Two helices on a cupin edge: reading a binder one change at a time

The site on this target poses a mixed chemical problem. Greasy side chains and prolines sit close to lysines, arginines and acids, and the floppy start of the chain lies alongside. A binder has to cover the nonpolar patches, answer the charges with opposite ones, and satisfy exposed backbone groups, all with side chains that fit. The target is a bacterial Cupin 2 conserved barrel domain-containing protein; cupins are known for their compact beta-barrel fold. The binder is a small protein with two helices joined by a loop.

Every complex here is a computed model, and each ranking rests on scores of the modelled interface, not on any measurement.

Target sequence: MYVQKLPPNFSFEKVGIKGKRFPKINNQKSGFSIIETENGHKTRILENKCDFYYYILSGSGKFEIDGLEESCTNGDLVIIPAGKHFQYFGKLKMLLISTPPWYVEQETTLK
Starting binder sequence: NSGVAGLSAEEKAEELRSLLKYFPGAMANYQLYLDDPDLSPEQRREVEEDMREFIAHAQKRYLELTQ

Predicted starting complex, target first:
Amino acid sequence: MYVQKLPPNFSFEKVGIKGKRFPKINNQKSGFSIIETENGHKTRILENKCDFYYYILSGSGKFEIDGLEESCTNGDLVIIPAGKHFQYFGKLKMLLISTPPWYVEQETTLK
Amino acid sequence: NSGVAGLSAEEKAEELRSLLKYFPGAMANYQLYLDDPDLSPEQRREVEEDMREFIAHAQKRYLELTQ
Repeated sequence: MYVQKLPPNFSFEKVGIKGKRFPKINNQKSGFSIIETENGHKTRILENKCDFYYYILSGSGKFEIDGLEESCTNGDLVIIPAGKHFQYFGKLKMLLISTPPWYVEQETTLK
Repeated sequence: NSGVAGLSAEEKAEELRSLLKYFPGAMANYQLYLDDPDLSPEQRREVEEDMREFIAHAQKRYLELTQ
């Protein structure tokens, strides 16, 4: 199996975000999830272990990354190196790629 | 390092409800992959390992949210 079908069920919902997580197979070095949100992530995020890549599948919004705000729309790629503080806003559907693979319970919330 | 120390009682309760709400669907997703005839024996072991890691993360978070 080299083509993984989109999972029919959401794997989690947290802080305004729902996700469908693809399983790790073929000794892959990255994790993959489809992320959906109506209004963005409700809290600021610090991920210290994983580089995050968001490809915007549909919608528009903005990312705040280490104090810099940048707008995004479908077709854009957002790159967040590990250790950056970030948050995002808007109605978005995105492919999240994490290197190494990420589990939602790892997320650190900043207040 | 879970971030639970910074959560209110209501925030913990909300996260716990969501974890319990979505866990069965996540398990059903894994079963769909495990039932796929195109899954090799090695790929089956890898999917089973990923499912075990997902469960372990969920169990750890459950304990953090209930303590």

In the starting model, helix 1 of the binder runs past target residues S11, F12 and E13, the connecting loop meets target M1, and helix 2 faces target I25, N26, K24 and Y103. Each mutant below is compared with the baseline, meaning the best design so far.

1. Q: What happens when the binder takes N1->T, at its loose front end, together with A26->M, in the middle of helix 1?
A: The mutant ranks lower, so the baseline stays. A26 rests on target S11; M26 reaches both S11 and R21. T1 loses a faint touch on T108. Elsewhere, binder E46 gives up its hydrogen bond to the backbone of target N26. The extra bulk of methionine may disturb the fit, though the two changes are not separated.

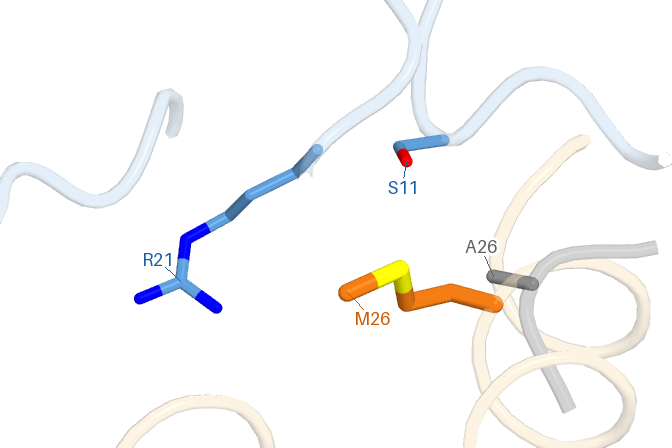
Close-up of A26->M with target residues S11 and R21; the old side chain is gray, the new one orange and the target's residues blue. Only one of the repeated predictions is pictured each time, with dashes for its possible hydrogen bonds; the text counts only contacts that most of the models share.

2. Q: How much does the large ring at position 33, late in helix 1, matter if Y33->S removes it?
A: Predicted affinity is about the same, and the baseline stays. Y33 packs against target M1, Q4, P7 and P23 and bonds to the backbone of K5, while S33 only grazes P23. Binder D38 gains packing on M1, but the contacts don't really explain why so large a loss costs so little.

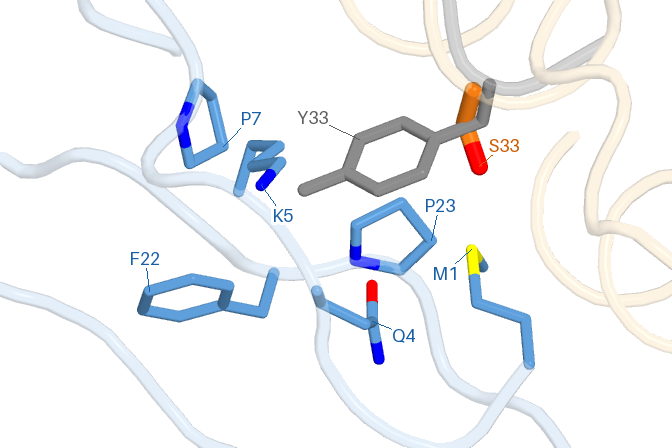
Close-up of Y33->S with target residues M1, Q4, K5, P7, F22 and P23.

3. Q: Helix 1 now takes two changes, A26->V and Y30->N. Does the pair help?
A: No, it is expected to hurt predicted binding badly, and the baseline stays. V26 still sits on target S11. Y30 had a hydrogen bond to target R21 and packing on P23; N30 keeps little more than a brush with P23. Losing the aromatic ring is a likely contributor, but V26 came along, so the blame can't be assigned.

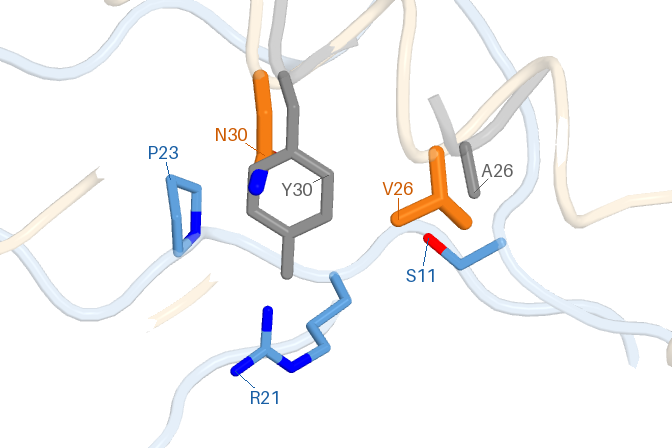
Close-up of A26->V and Y30->N with target residues S11, R21 and P23.

4. Q: Does an acid in the front loop, G6->E, find a use near the target's lysine-bearing tail?
A: By the score it is neither superior nor inferior, and the baseline stays. G6 lies just within reach of target K111. E6 forms a hydrogen bond to K111 through its backbone, not through its new acidic side chain, so the added charge probably contributes little.

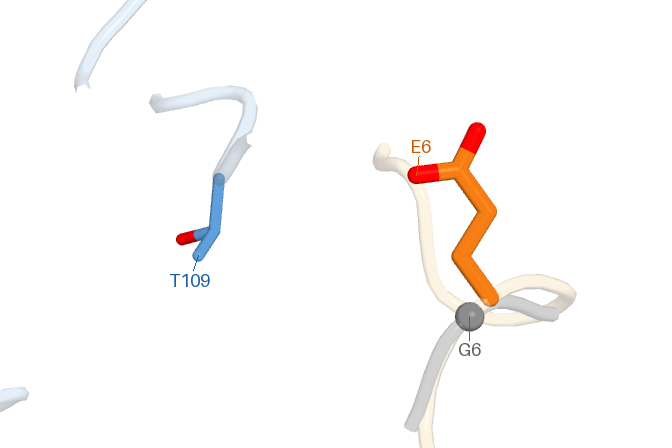
Close-up of G6->E with target residue T109.

5. Q: What if an acid near the start of helix 2 becomes an aromatic, E46->Y?
A: This mutant ranks higher and becomes the new baseline. E46 packs on target I25 and N26 and bonds to the backbone of N26 and N27. Y46 gives up those hydrogen bonds and packs across I25, N26 and N27 instead. A broad ring plausibly suits this mostly uncharged patch better than a charged side chain does.

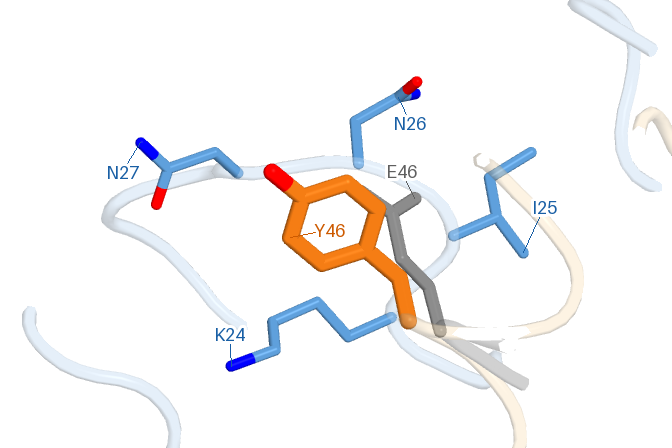
Close-up of E46->Y with target residues K24, I25, N26 and N27.

6. Q: Can two larger side chains at the rim, S2->Q in the front loop and A58->Y in helix 2, add anything?
A: The pair is computed to be neutral, and the baseline stays. S2 skims target T108, T109 and L110, and Q2 skims only T108. Y58, like A58, has just a marginal touch on E105. Size seems to bring little where the side chain finds no surface to rest on.

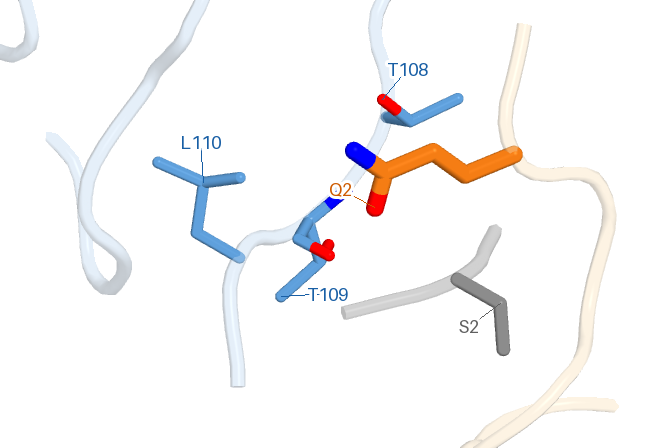
Close-up of S2->Q, with the old binder laid onto the new pose, and target residues T108, T109 and L110.

7. Q: G25 is a glycine inside helix 1. Does G25->T improve matters?
A: Predicted affinity stays level, and so does the baseline. G25 has slight contact with target N9 and F10; T25 packs on N9 and its side chain bonds to the backbone of F10. Binder L39, meanwhile, loses its packing on M1. The new contacts may simply be offset by that loss.

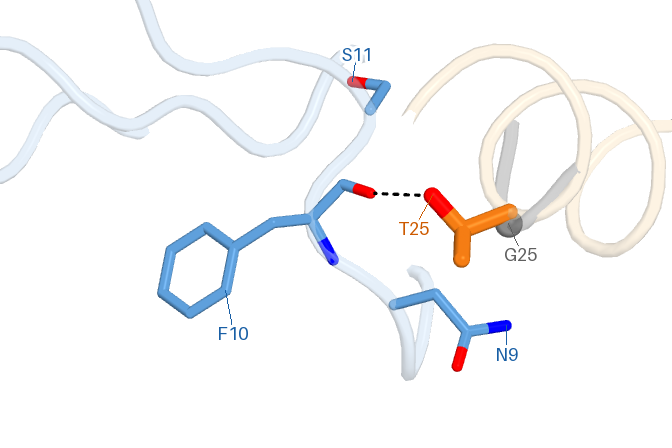
Close-up of G25->T with target residues N9, F10 and S11.

8. Q: Is the hydroxyl of Y22, in helix 1, important? The mutant carries Y22->F together with S8->A in the front loop.
A: It scores on a par with the baseline, which stays. Position 8 has no lasting contact before or after. F22 keeps the packing on target F10, F12 and E13 and drops only the hydrogen bond to E13. That bond appears to be worth little in this setting.

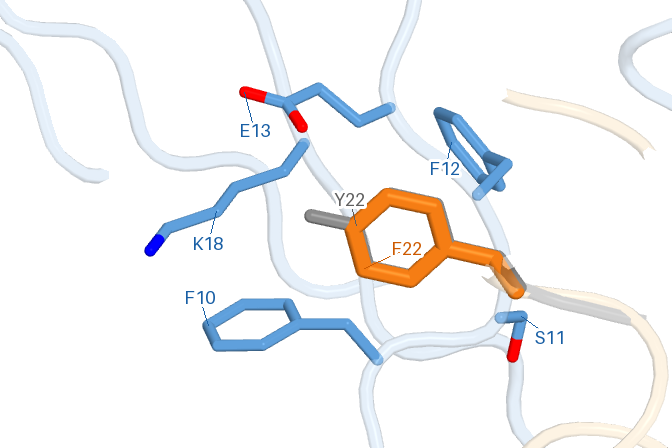
Close-up of Y22->F with target residues F10, S11, F12, E13 and K18.

9. Q: Position 22 now loses its ring altogether with Y22->T, while helix 2 takes H57->R. What is the result?
A: The mutant is superior by the score, and both changes carry into the new baseline. T22 packs on target S11, F12 and E13, where Y22 covered F10, F12 and E13. R57 keeps H57's packing on Y103 and adds a salt bridge with E105, despite lying near the like-charged R21. The opposite charge facing E105 may help, but the two changes are not tested apart.

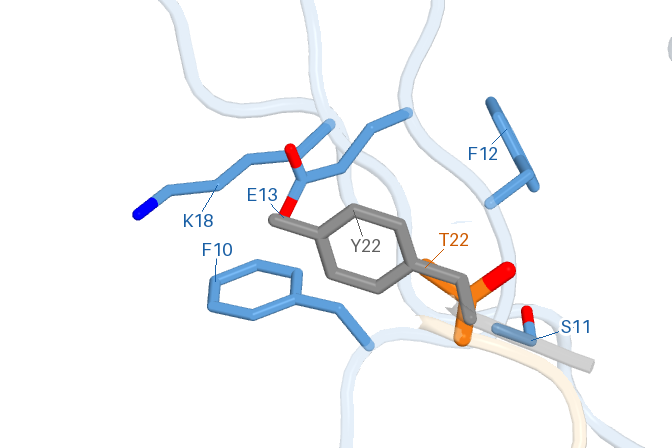
Close-up of Y22->T with target residues F10, S11, F12, E13 and K18.

10. Q: Helix 2 takes neighboring changes, Y46->S and V47->I. Does a small polar group do the ring's job?
A: The pair is computed to be unfavorable, and the baseline stays. Y46 packs on target I25, N26 and N27. S46 bonds to the backbone of K24 but packs only on I25, and I47 rests on I25 just as V47 does. The lost ring surface is a reasonable suspect, since position 47 keeps its contact.

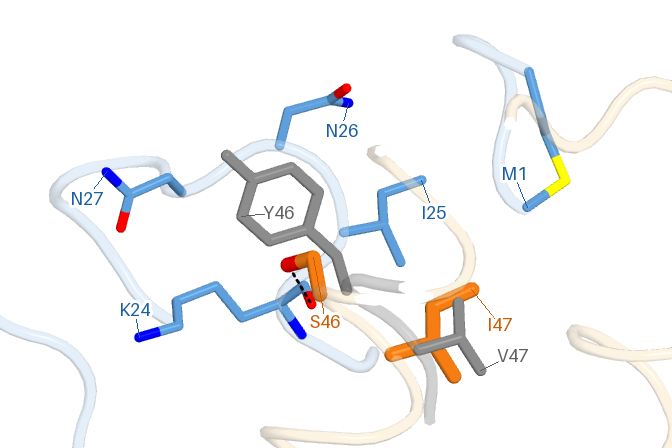
Close-up of Y46->S and V47->I with target residues M1, K24, I25, N26 and N27.

11. Q: What if two helix 2 positions return to their starting residues, Y46->E and R57->H?
A: The mutant ranks far lower, and the baseline stays. E46 regains its hydrogen bonds to the backbone of target N26 and N27 but no longer packs on N27. H57 keeps Y103 and loses the salt bridge with E105. Giving up both the ring and the positive charge plausibly hurts, though their shares are unknown.

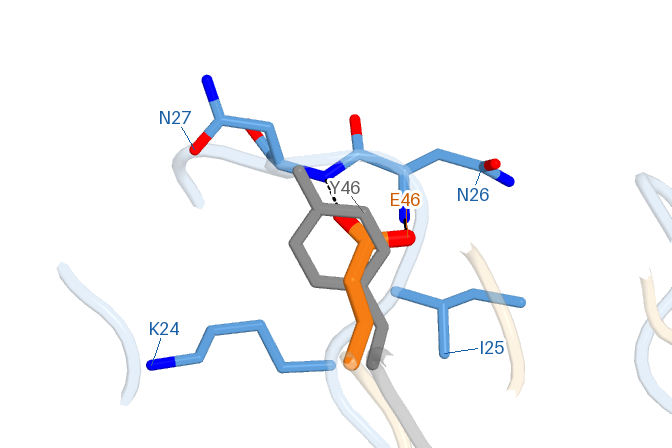
Close-up of Y46->E with target residues K24, I25, N26 and N27.

12. Q: Helix 1 is trimmed at two places, S18->G and Y33->V. Can less side chain be enough?
A: This mutant is expected to help, and both changes join the new baseline. G18 hardly meets target E13, where S18 packed. V33 keeps P23 but leaves M1, Q4, I25 and the backbone of K5. Binder E14 now pairs with target K42, and E15 with K14. These salt bridges may offset the lost packing, but which change brings the benefit is unclear.

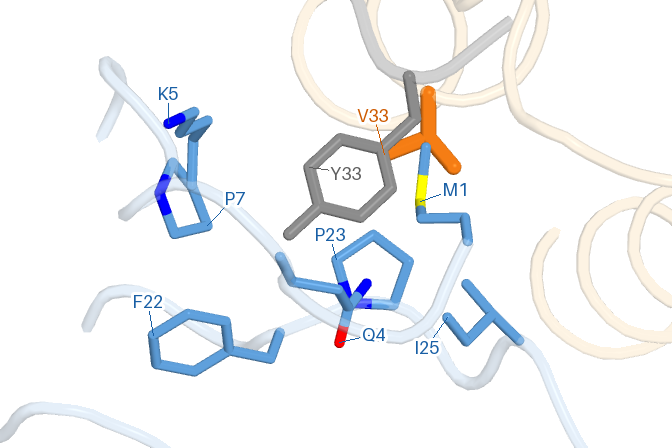
Close-up of Y33->V with target residues M1, Q4, K5, P7, F22, P23 and I25.

13. Q: T22->V swaps a hydroxyl for a methyl at nearly the same size. Does helix 1 notice?
A: Hardly: the mutant and the baseline rank about equal, and the baseline stays. T22 and V22 both pack on target F10, S11 and F12. With the same contacts and similar bulk, a similar prediction is unsurprising.

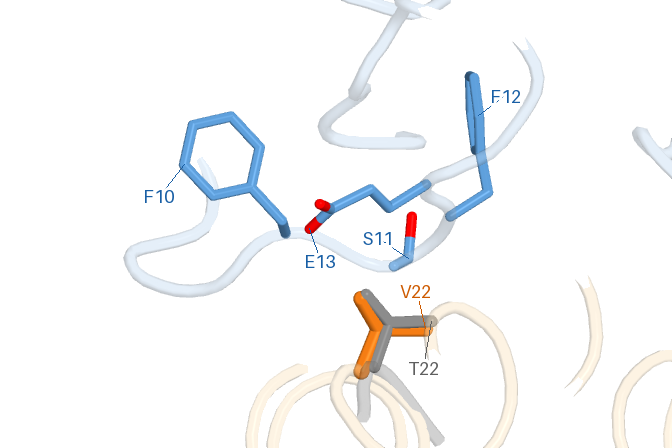
Close-up of T22->V with target residues F10, S11, F12 and E13.

14. Q: What do T22->H and N29->D, both in helix 1, do together?
A: Predicted affinity is lower, and the baseline stays. H22 holds target F10, S11 and F12 and adds packing and a hydrogen bond to E13. D29 keeps N29's bonds to N9 and its packing on P7 and N9, and also reaches P8. Binder L39 comes off M1, but the contacts alone don't account for the drop.

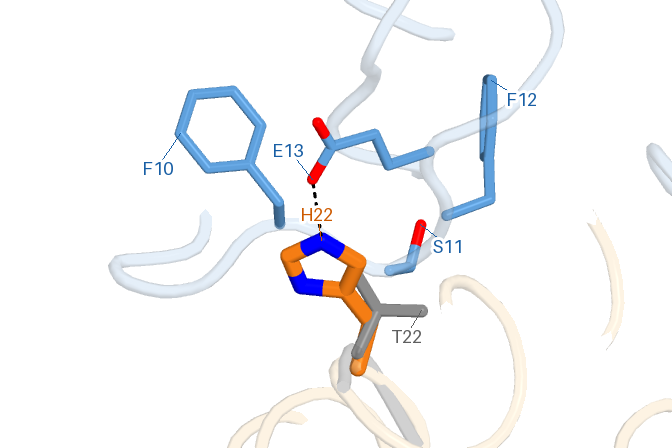
Close-up of T22->H with target residues F10, S11, F12 and E13.

15. Q: Two small residues of helix 1 grow, through G18->N and A28->L. Is there room?
A: The pair is strongly unfavorable by the computation, and the baseline stays. The binder shifts on the target, and neither N18 nor L28 settles against it. The salt bridges from binder E14 to target K42 and from E15 to K14 disappear. Added bulk may force the shift, though either change could be responsible.

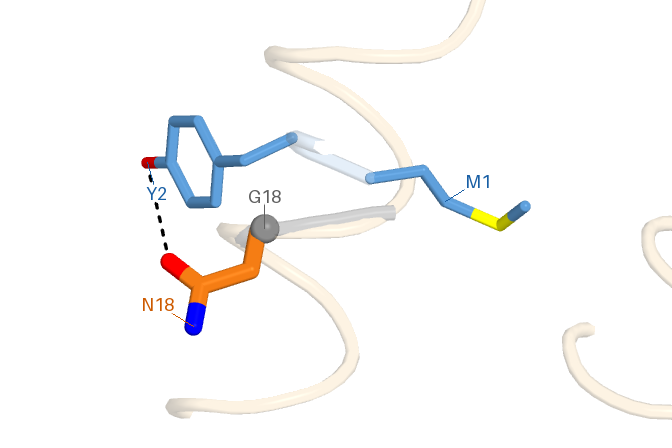
Close-up of G18->N, with the old binder laid onto the new pose, and target residues M1 and Y2.

16. Q: Does one extra carbon matter in the connecting loop, with D38->E?
A: The score barely separates the two, and the baseline stays. D38 and E38 each form a backbone-to-backbone hydrogen bond with target M1 and pack on it. Because the backbone supplies that bond, side-chain length probably counts for little.

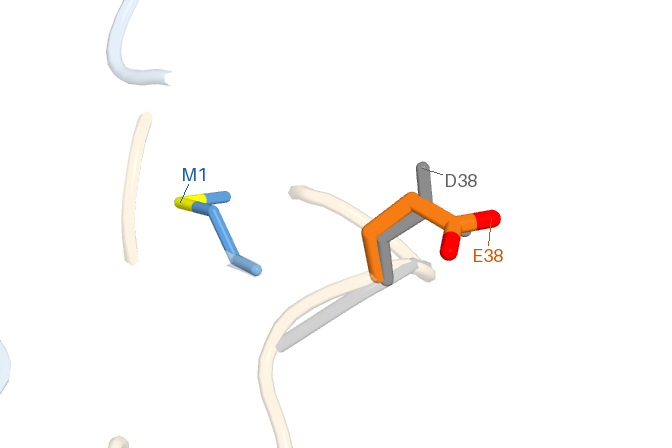
Close-up of D38->E with target residue M1.

17. Q: The last mutant combines L39->Q in the loop with D50->E in helix 2. Are these gentle swaps harmless?
A: No, the mutant is inferior by the score, and the baseline stays. E50 keeps D50's salt bridge with target R21 and packing on K24, but loses the hydrogen bonds to Y103 and to the backbone of K24. Q39 only skims M1, where L39 packs. The longer acid may fit less well, but L39->Q shares the blame.

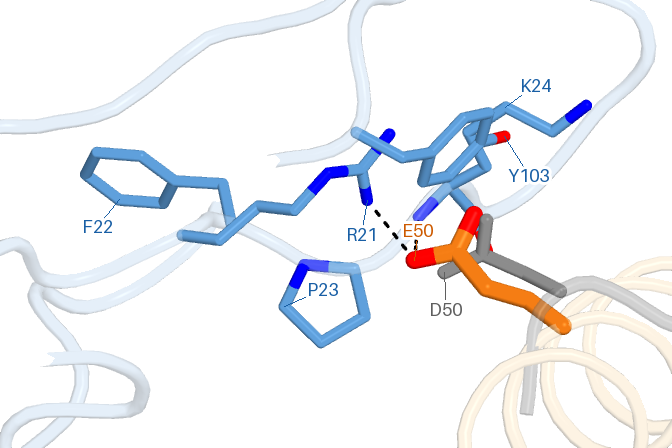
Close-up of D50->E with target residues R21, F22, P23, K24 and Y103.

The best design overall is therefore mutant 12, which carries E46->Y, Y22->T, H57->R, S18->G and Y33->V, and it ranks far above the start.

Final binder sequence: NSGVAGLSAEEKAEELRGLLKTFPGAMANYQLVLDDPDLSPEQRRYVEEDMREFIARAQKRYLELTQ

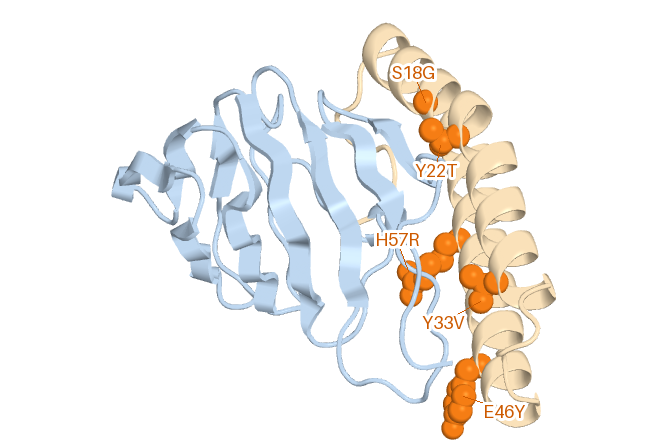
The whole final complex, with the target pale blue, the binder pale orange and the side chains that differ from the start shown as orange spheres.

What this target wants from a binder

The predictions favor a broad aromatic at binder position 46, lying over target I25, N26 and N27. This is the clearest lesson: E->Y helps alone, and mutants that replace the ring with S or E rank lower, though each of those carries a second change.

Helix 1 seems to want small residues where it runs close. Keep A at 26, since both mutants with larger side chains there rank lower, and be wary of bulk at 18 and 28, though those were enlarged only together. At 22, T and V serve equally well over F10, S11 and F12; H looks doubtful, having been tried only alongside N29->D. Position 33 does not need its ring.

Charges work best when matched. In the final model, binder E11, E14 and E15 face target K111, K42 and K14, K21 faces E13, and D50 faces R21. R57 sits beside E105, and the predictions lean towards R over H there. D looks preferable to E at 50, and a nonpolar L to Q at 39 against M1, but those two were tested only as a pair. Y30, near R21 and P23, is also worth keeping, with similar doubt.

Avoid trading ring surface at 46 for hydrogen bonds, adding bulk to the close-packed face of helix 1, and expecting much from changes at the rim, such as positions 2, 6 and 58.